The target is a bacterial four helix bundle protein: MALQSYRDLEAWQQAMQTVEEIYCLTKMMPKEEQFGLISQMRRAATSVPANIAEGYGRLHRKEYLHHLSIARGSLMELETHLLICLRLNYLGREQSKPAWEAMQQAGKLLGGLIRSLSPDSIRQEPEQYLAEPNP

The starting minibinder is: QDPRDFSPPALSVIELFAAAIGGDDVSYEEREEIEEALDGMSREELRKLADFISEYRRRRDES

A model of the two together, with the target as the first chain:
């Protein structure tokens, strides 16, 4: 079973920590946001480890990178939503610090994983793999 | 939500977000720009912005 392999990825582990922190944090938000910011933040948070795991299961590096790109986009959405919540006074800075730190660490690890798989890091990969425009 | 209905600060956030998910990294300057733009928005616009960003990302990921 391949499940143990993606579970060994630090990026996945930190993404799971982010999910836990976000679920804890969003419990403090007003009920009026249940189907707004609360739902959006929880979906964005869970999308991060889900796409890391999905990408890990792919046969081709391009597909792996595609899912990691989706995971990074979800993390960017989550960061923006947290900033919006701070601006709306739904959450406090100290209250949010554990989630913020988990998100920053997940972002660093995810960026490193993406870098390790990019063509610049793998000199054997042929340039014709990049011959078509990437839409 | 029609992007033409957003204020200039909100449009700036949308443009920075779109560029960020299309590129590799978000700079410190870009994060600062987002925070400054958010300072200029009403509560209602902040909520509409959050909805728009979530929808934008989903559409990009599905294409």
């Amino acid at each position: 079973m391949a499940l143990q392999s993606y579970r060994d990825l630090e990026a996945w582990q930190q993404a799971m920590q982010t999910v836990e922190e976000i679920y804890c944090l969003t419990k403090m938000m007003p009920k009026e946001e249940q189907f707004g910011l609360i739902s959006q933040m929880r979906r964005a948070a869970t999308s991060v480890p889900a796409n890391i795991a999905e990408g890990y299961g792919r046969l081709h590096r391009k597909e792996y990178l595609h899912h990691l790109s989706i995971a990074r986009g979800s993390l960017m959405e989550l960061e923006t939503h947290l900033l919006i919540c701070l601006r709306l006074n739904y959450l406090g800075r100290e209250q949010s610090k554990p989630a913020w730190e988990a998100m920053q660490q997940a972002g660093k690890l995810l960026g490193g994983l993406i870098r390790s798989l990019s063509p610049d890091s793998i000199r054997q990969e042929p340039e014709q793999y990049l011959a078509e425009p990437n839409p | 939500q029609d992007p033409r209905d957003f204020s200039p600060p909100a449009l700036s956030v949308i443009e920075l977000f779109a560029a960020a998910i299309g590129g590799d990294d978000v700079s410190y300057e870009e994060r600062e720009e987002i925070e400054e733009a958010l300072d200029g928005m009403s509560r209602e616009e902040l909520r509409k912005l959050a909805d728009f960003i979530s929808e934008y990302r989903r559409r990009r990921d599905e294409s």

All structures and outcomes here are computed predictions, and none has been confirmed by experiment.

Suppose we introduce G23F+R43F into the binder. What happens to its binding? It likely weakens sharply. The binder's loop residue G23 hydrogen-bonds through its backbone to target R72, while binder R43 lies against target L88 and bonds to its backbone. The variant cannot be placed reliably on the target. Perhaps the loop needs glycine's flexibility, but either mutation could be responsible.

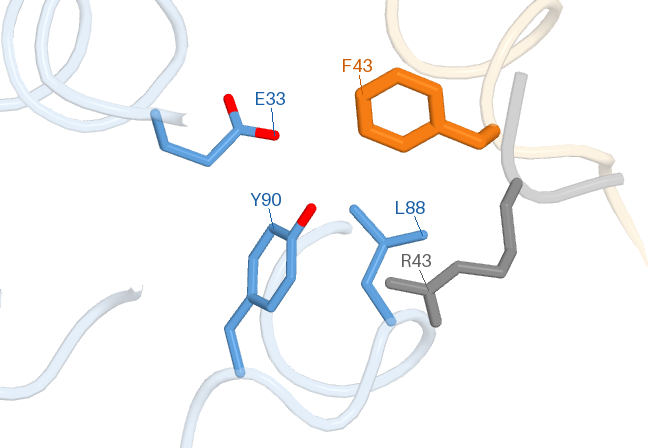
Binder mutation R43F is overlaid near target E33, L88 and Y90, with the old side chain gray, the new one orange and target residues blue. Dashes in these pictures mark polar contacts in a single prediction; the discussion ignores those that don't recur across predictions.

Does S54T undermine what the starting design does well? Yes, the prediction is far worse. S54, on the binder's third helix, rests against target Q40 and hydrogen-bonds to target E77 and H81. Threonine keeps the hydroxyl, yet no dependable complex emerges. Its extra methyl group may crowd this polar site or turn the hydroxyl away from its partners.

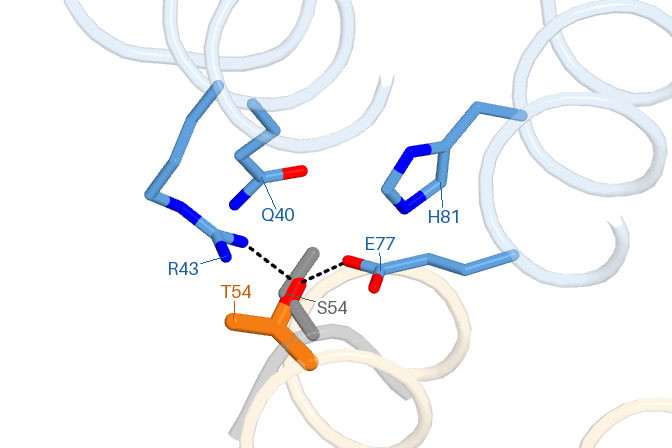
S54T is shown with target Q40, R43, E77 and H81.

If we introduce F17N, should we expect the binder to improve? Yes, we expect an improvement. On the first helix, phenylalanine lies against target M76 and E77, whereas asparagine hydrogen-bonds to target T80 and the backbone of E77. A small amide seems to suit these polar groups better than a ring. Other contacts rearrange too, with binder R31 gaining a hydrogen bond to target Q104. We carry F17N forward.

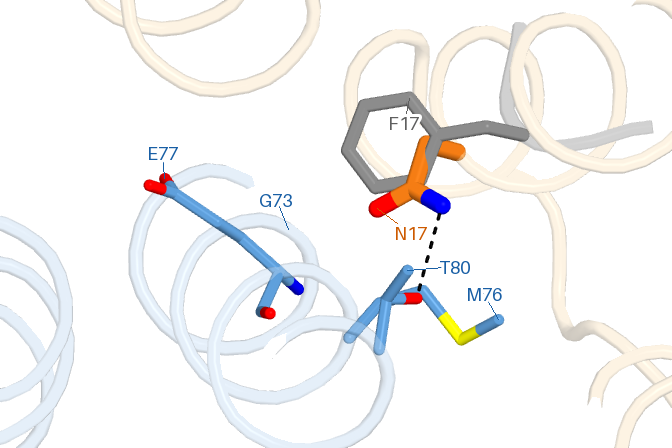
F17N is shown with target G73, M76, E77 and T80.

How does L38N+L49K change affinity for the target? It probably lowers it greatly. L38, on the binder's second helix, nestles against target L83 and I84, and L49 also meets I84 in the starting design. With both leucines made polar, the variant finds no convincing placement. Lost hydrophobic packing is a plausible cause, though we cannot separate the two mutations.

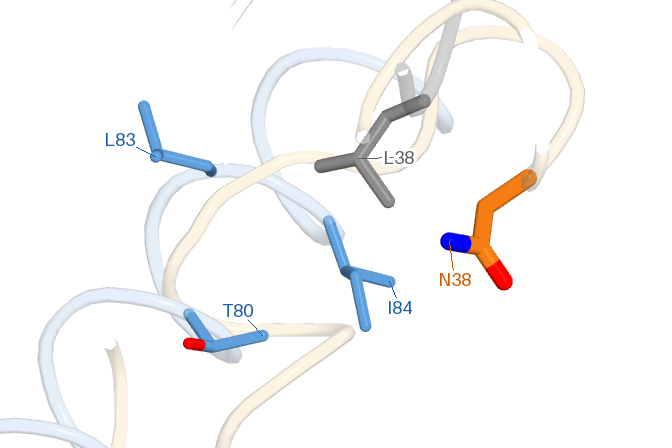
L38N is overlaid near target T80, L83 and I84.

Suppose we make I21R. What happens to binding? It probably becomes much weaker. Isoleucine sits over target G73, where the lack of a side chain leaves room for a nonpolar neighbor. Arginine instead forms a salt bridge with target E10 in a shifted complex, and binder N17 loses its hydrogen bonds. A new charge pair apparently cannot make up for the original fit.

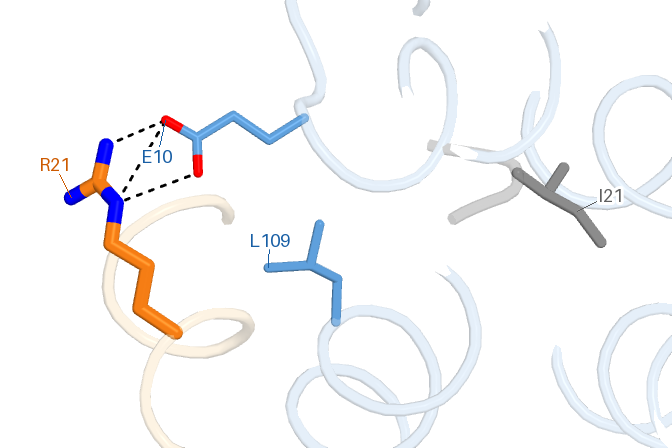
I21R is overlaid near target E10 and L109.

Does R43A undermine the best design so far? No, it is predicted to keep pace. Binder R43 forms a salt bridge with target E32, lies against L88 and Y90, and hydrogen-bonds to Y90. Alanine only grazes L88, so those contacts seem dispensable, however persuasive they look. With no gain, we keep arginine.

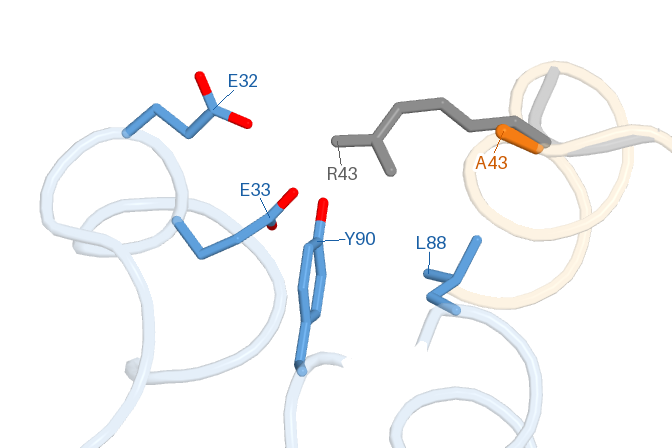
Binder mutation R43A is shown with target E32, E33, L88 and Y90.

If we introduce R57Q+D61S, should we expect an improvement? No, expect a decline. Binder R57 hydrogen-bonds to target S74 and forms a salt bridge with E77. Glutamine keeps the S74 bond and adds one to the backbone of target I70, but loses the charge pair. Position 61 only brushes I70 either way. The missing salt bridge may matter, although this variant does not isolate it.

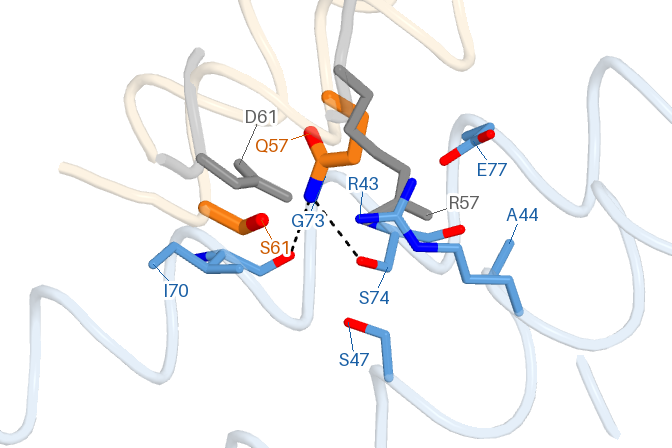
R57Q+D61S is shown with target residues including I70, G73, S74 and E77.

How does E35P+R57K change affinity? It probably lowers it a great deal. Binder E35 leans on target L83 and pairs with R93, while the variant has no reliable bound arrangement. Proline may disrupt the second helix, since it lacks the backbone hydrogen that helices use for bonding. Lysine keeps the charge at 57 but may not reproduce arginine's contacts with target S74 and E77.

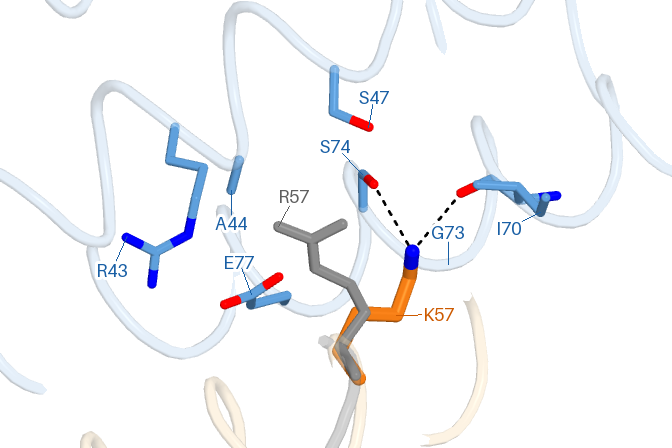
R57K is shown with target residues including G73, S74 and E77.

Suppose we introduce D51E. What becomes of binding? It likely weakens markedly. Aspartate on the third helix hydrogen-bonds to target Q40, whereas glutamate hardly meets it. Elsewhere, binder E35 loses its salt bridge to target R93. The charge is unchanged, so the extra methylene group may simply put the carboxylate in an unhelpful place.

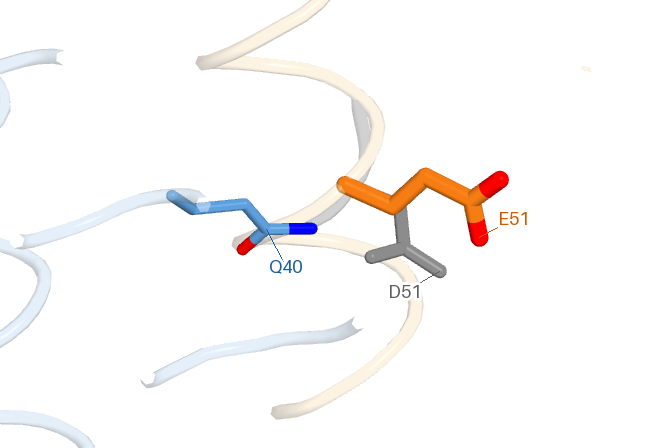
D51E is shown with target Q40.

Does D24Q+R57Y undermine the best design so far? No, it holds level in the prediction. Binder position 24 only skims target R72 before and after. Tyrosine at 57 gives up the salt bridge but lies against target G73 and E77 and hydrogen-bonds to the G73 backbone. These contacts may compensate, which suggests that positive charge is not essential here. Neither mutation is kept.

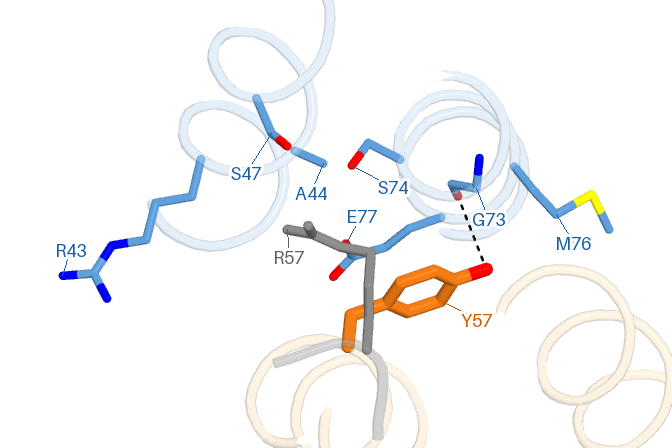
R57Y is shown with target residues including G73, S74, M76 and E77.

If we introduce I21L+D61E, should we expect a better binder? Yes, it is predicted to improve. Leucine still covers target G73, adds contact with I70, and bonds through its backbone to S69. Where aspartate only brushes target I70, glutamate rests against it and hydrogen-bonds to target S47 and N51. Leucine's shape and glutamate's reach could each contribute. Both join F17N in the best design so far.

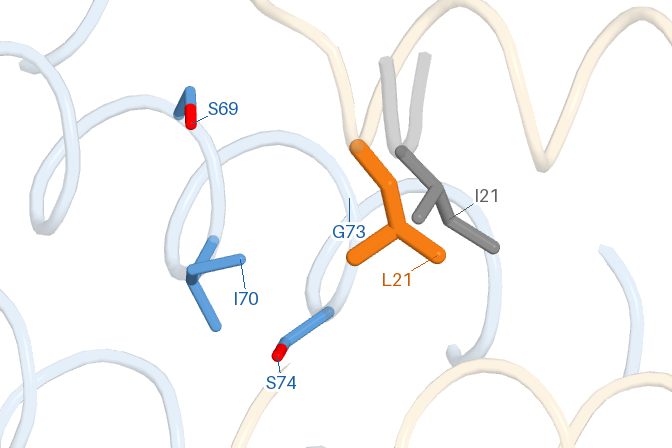
I21L is shown with target S69, I70, G73 and S74.

How does D24S+I53R change affinity? It probably lowers it steeply. Binder D24 has little contact with target R72, but I53 fits against target E77 and H81. The variant yields no trustworthy complex. Although arginine could in principle pair with E77, it may be too long for this space, and the loop mutation may also contribute.

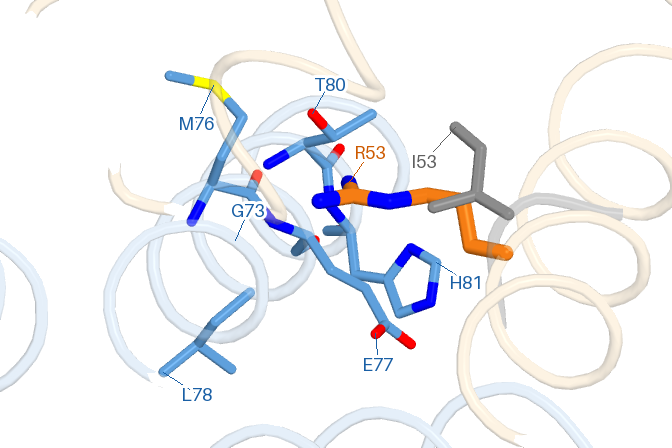
I53R is overlaid near target residues including E77, T80 and H81.

Suppose we make D25E. What happens to binding? Probably very little. Aspartate in the binder's loop rests against target R72, while glutamate forms a salt bridge with target R115 instead. The exchange appears to be an even one, perhaps because water competes for such charged groups. We keep D25.

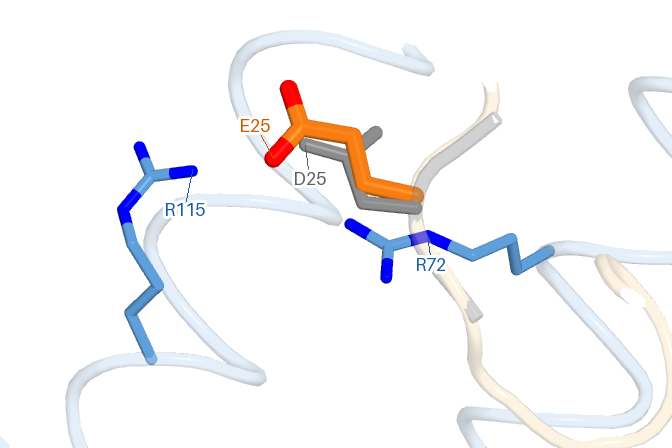
D25E is shown with target R72 and R115.

Does G23D+L38Y undermine the best design so far? Yes, severely, according to the prediction. Binder G23 supplies a backbone bond to target R72, and L38 covers target L83 and I84. The variant cannot be positioned with any certainty. Aspartate may strain the loop, or tyrosine may overfill the hydrophobic patch. Both positions also figure in earlier losses, but always alongside another mutation.

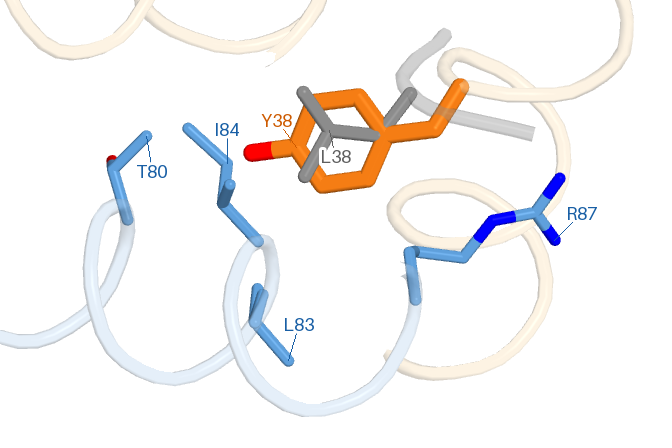
L38Y is shown with target T80, L83, I84 and R87.

If we introduce N17H+R43P, should we expect the binder to improve? No, we expect it to decline. Histidine keeps the hydrogen bond to target T80 but loses the one to the E77 backbone. Proline stays against target L88 but cannot bond to Y90. Since alanine is tolerated at 43, the likelier causes are proline's backbone constraints or a poorer fit of the first helix, where L21 also loses target S69 and I70.

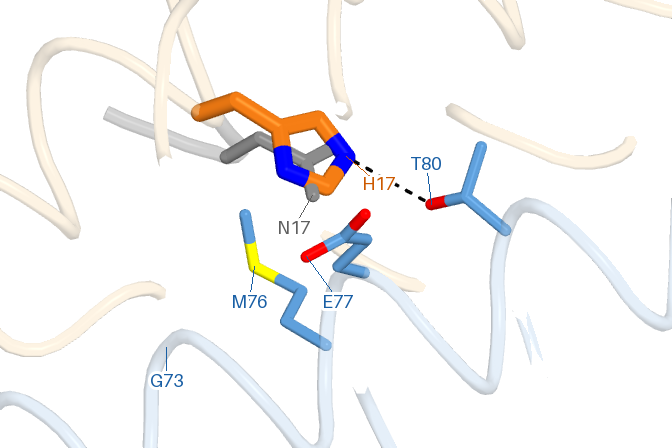
N17H is shown with target G73, M76, E77 and T80.

How does L21Q+R47I change affinity? It probably lowers it drastically. The binder shifts, and glutamine leaves target S69, I70 and G73 to hydrogen-bond with E10. Isoleucine at 47 forfeits arginine's salt bridge to target E33 and hydrogen bond to Y90. The shift resembles that of I21R, suggesting that position 21 needs a nonpolar side chain, though R47I may share the blame.

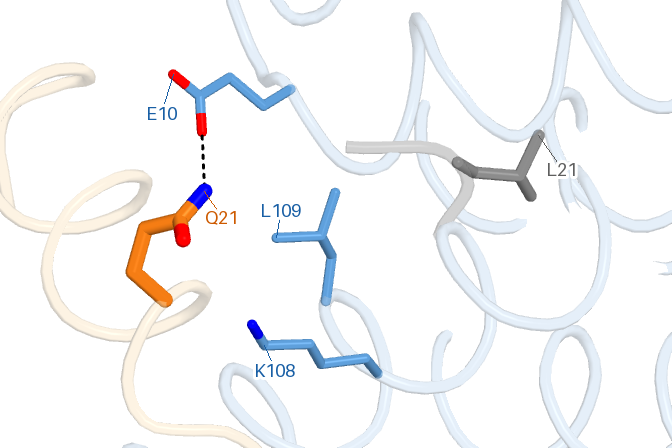
L21Q is overlaid near target E10, K108 and L109.

Suppose we introduce A20V+D51S. What happens to binding? It likely becomes far weaker. Binder A20 tucks against target R72 and M76, but valine makes no lasting contact, and neighboring L21 loses its hold on target S69, I70 and G73. Serine at 51 preserves the hydrogen bond to target Q40. That points toward valine's bulk as the trouble, without proving it.

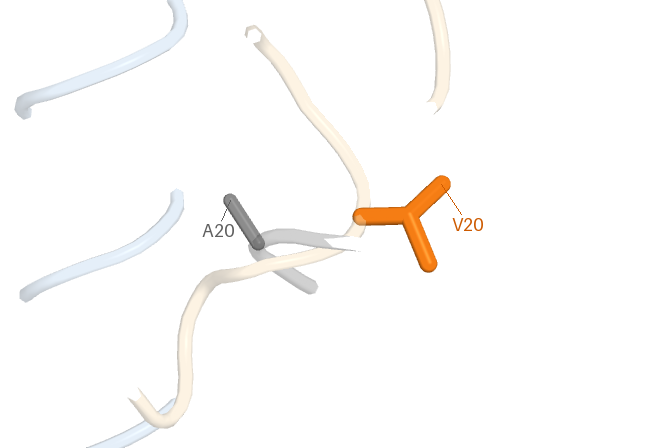
A20V is shown in an overlay, with no target residues drawn.

Does I53Y undermine the best design so far? Yes, we expect a large loss. Isoleucine contacts both target E77 and H81, while tyrosine retains only H81. On the binder's first helix, N17 loses its bond to the target E77 backbone, and A20 loses target R72. The larger ring may wedge the surfaces apart, in keeping with the variant containing I53R.

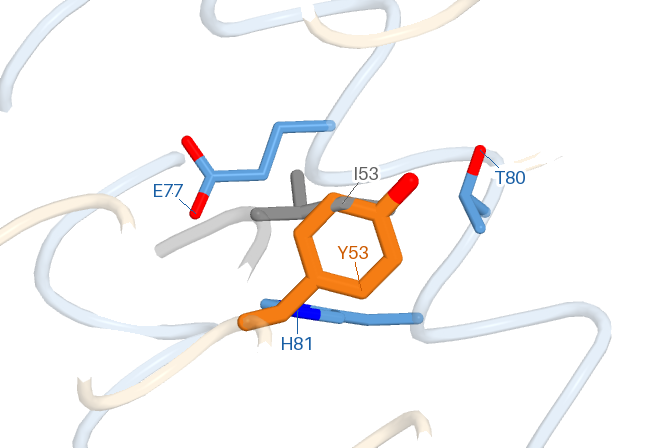
I53Y is shown with target E77, T80 and H81.

If we introduce A20V+E35S, should we expect an improvement? No, expect a steep decline. This time valine meets target R72, G73 and M76, but binder L21 again loses target I70 and G73. Serine at 35 gives up both the contact with target L83 and the salt bridge to R93. Valine may be displacing its neighbor, though neither variant tests it alone.

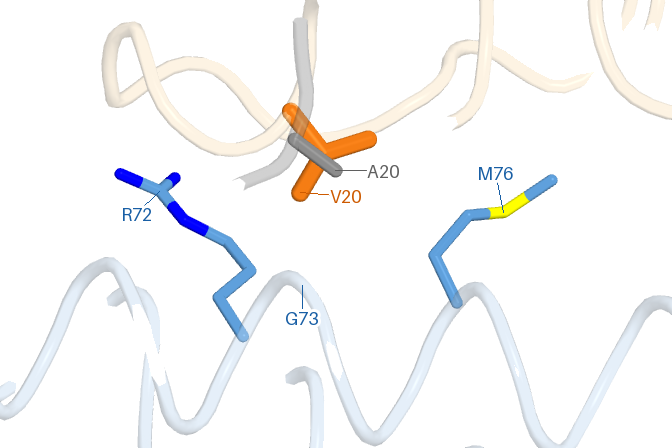
A20V is shown with target R72, G73 and M76.

The best design overall carries F17N+I21L+D61E and is predicted to bind far better than the start, with a confidently modeled interface. Its sequence is: QDPRDFSPPALSVIELNAAALGGDDVSYEEREEIEEALDGMSREELRKLADFISEYRRRREES

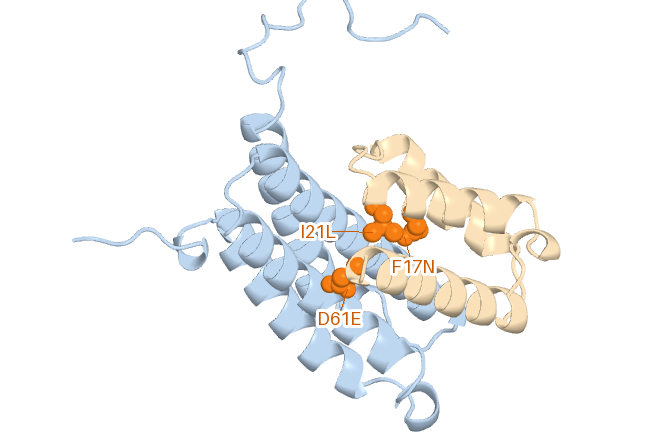
The final complex shows the target in pale blue and the binder in pale orange, with side chains that differ from the start as orange spheres.

What, then, does this target want from a binder? On the first helix, the predictions favor a small amide at 17 to bond with target T80 and the E77 backbone, a small residue at 20 against target R72 and M76, and a nonpolar one at 21 over target I70 and G73. They support keeping glycine at 23, leucine at 38 against target L83 and I84, and glutamate at 35 beside target R93. The evidence for 20, 23, 35 and 38 comes only from paired mutations.

On the third helix, the predictions favor a precise fit: aspartate at 51 for target Q40, and isoleucine at 53 and serine at 54 for target E77 and H81. Less directly, they support arginine at 47 for target E33 and Y90, arginine or perhaps tyrosine at 57 against target E77, and glutamate at 61 to reach target S47 and N51. Binder positions 24, 25 and 43 tolerate some change.

The predictions argue against added bulk at 20, 51, 53 and 54, polar replacements at 21 and 38, and proline in the helices. A new hydrogen bond or salt bridge seems worth little if the surrounding fit is lost in making it.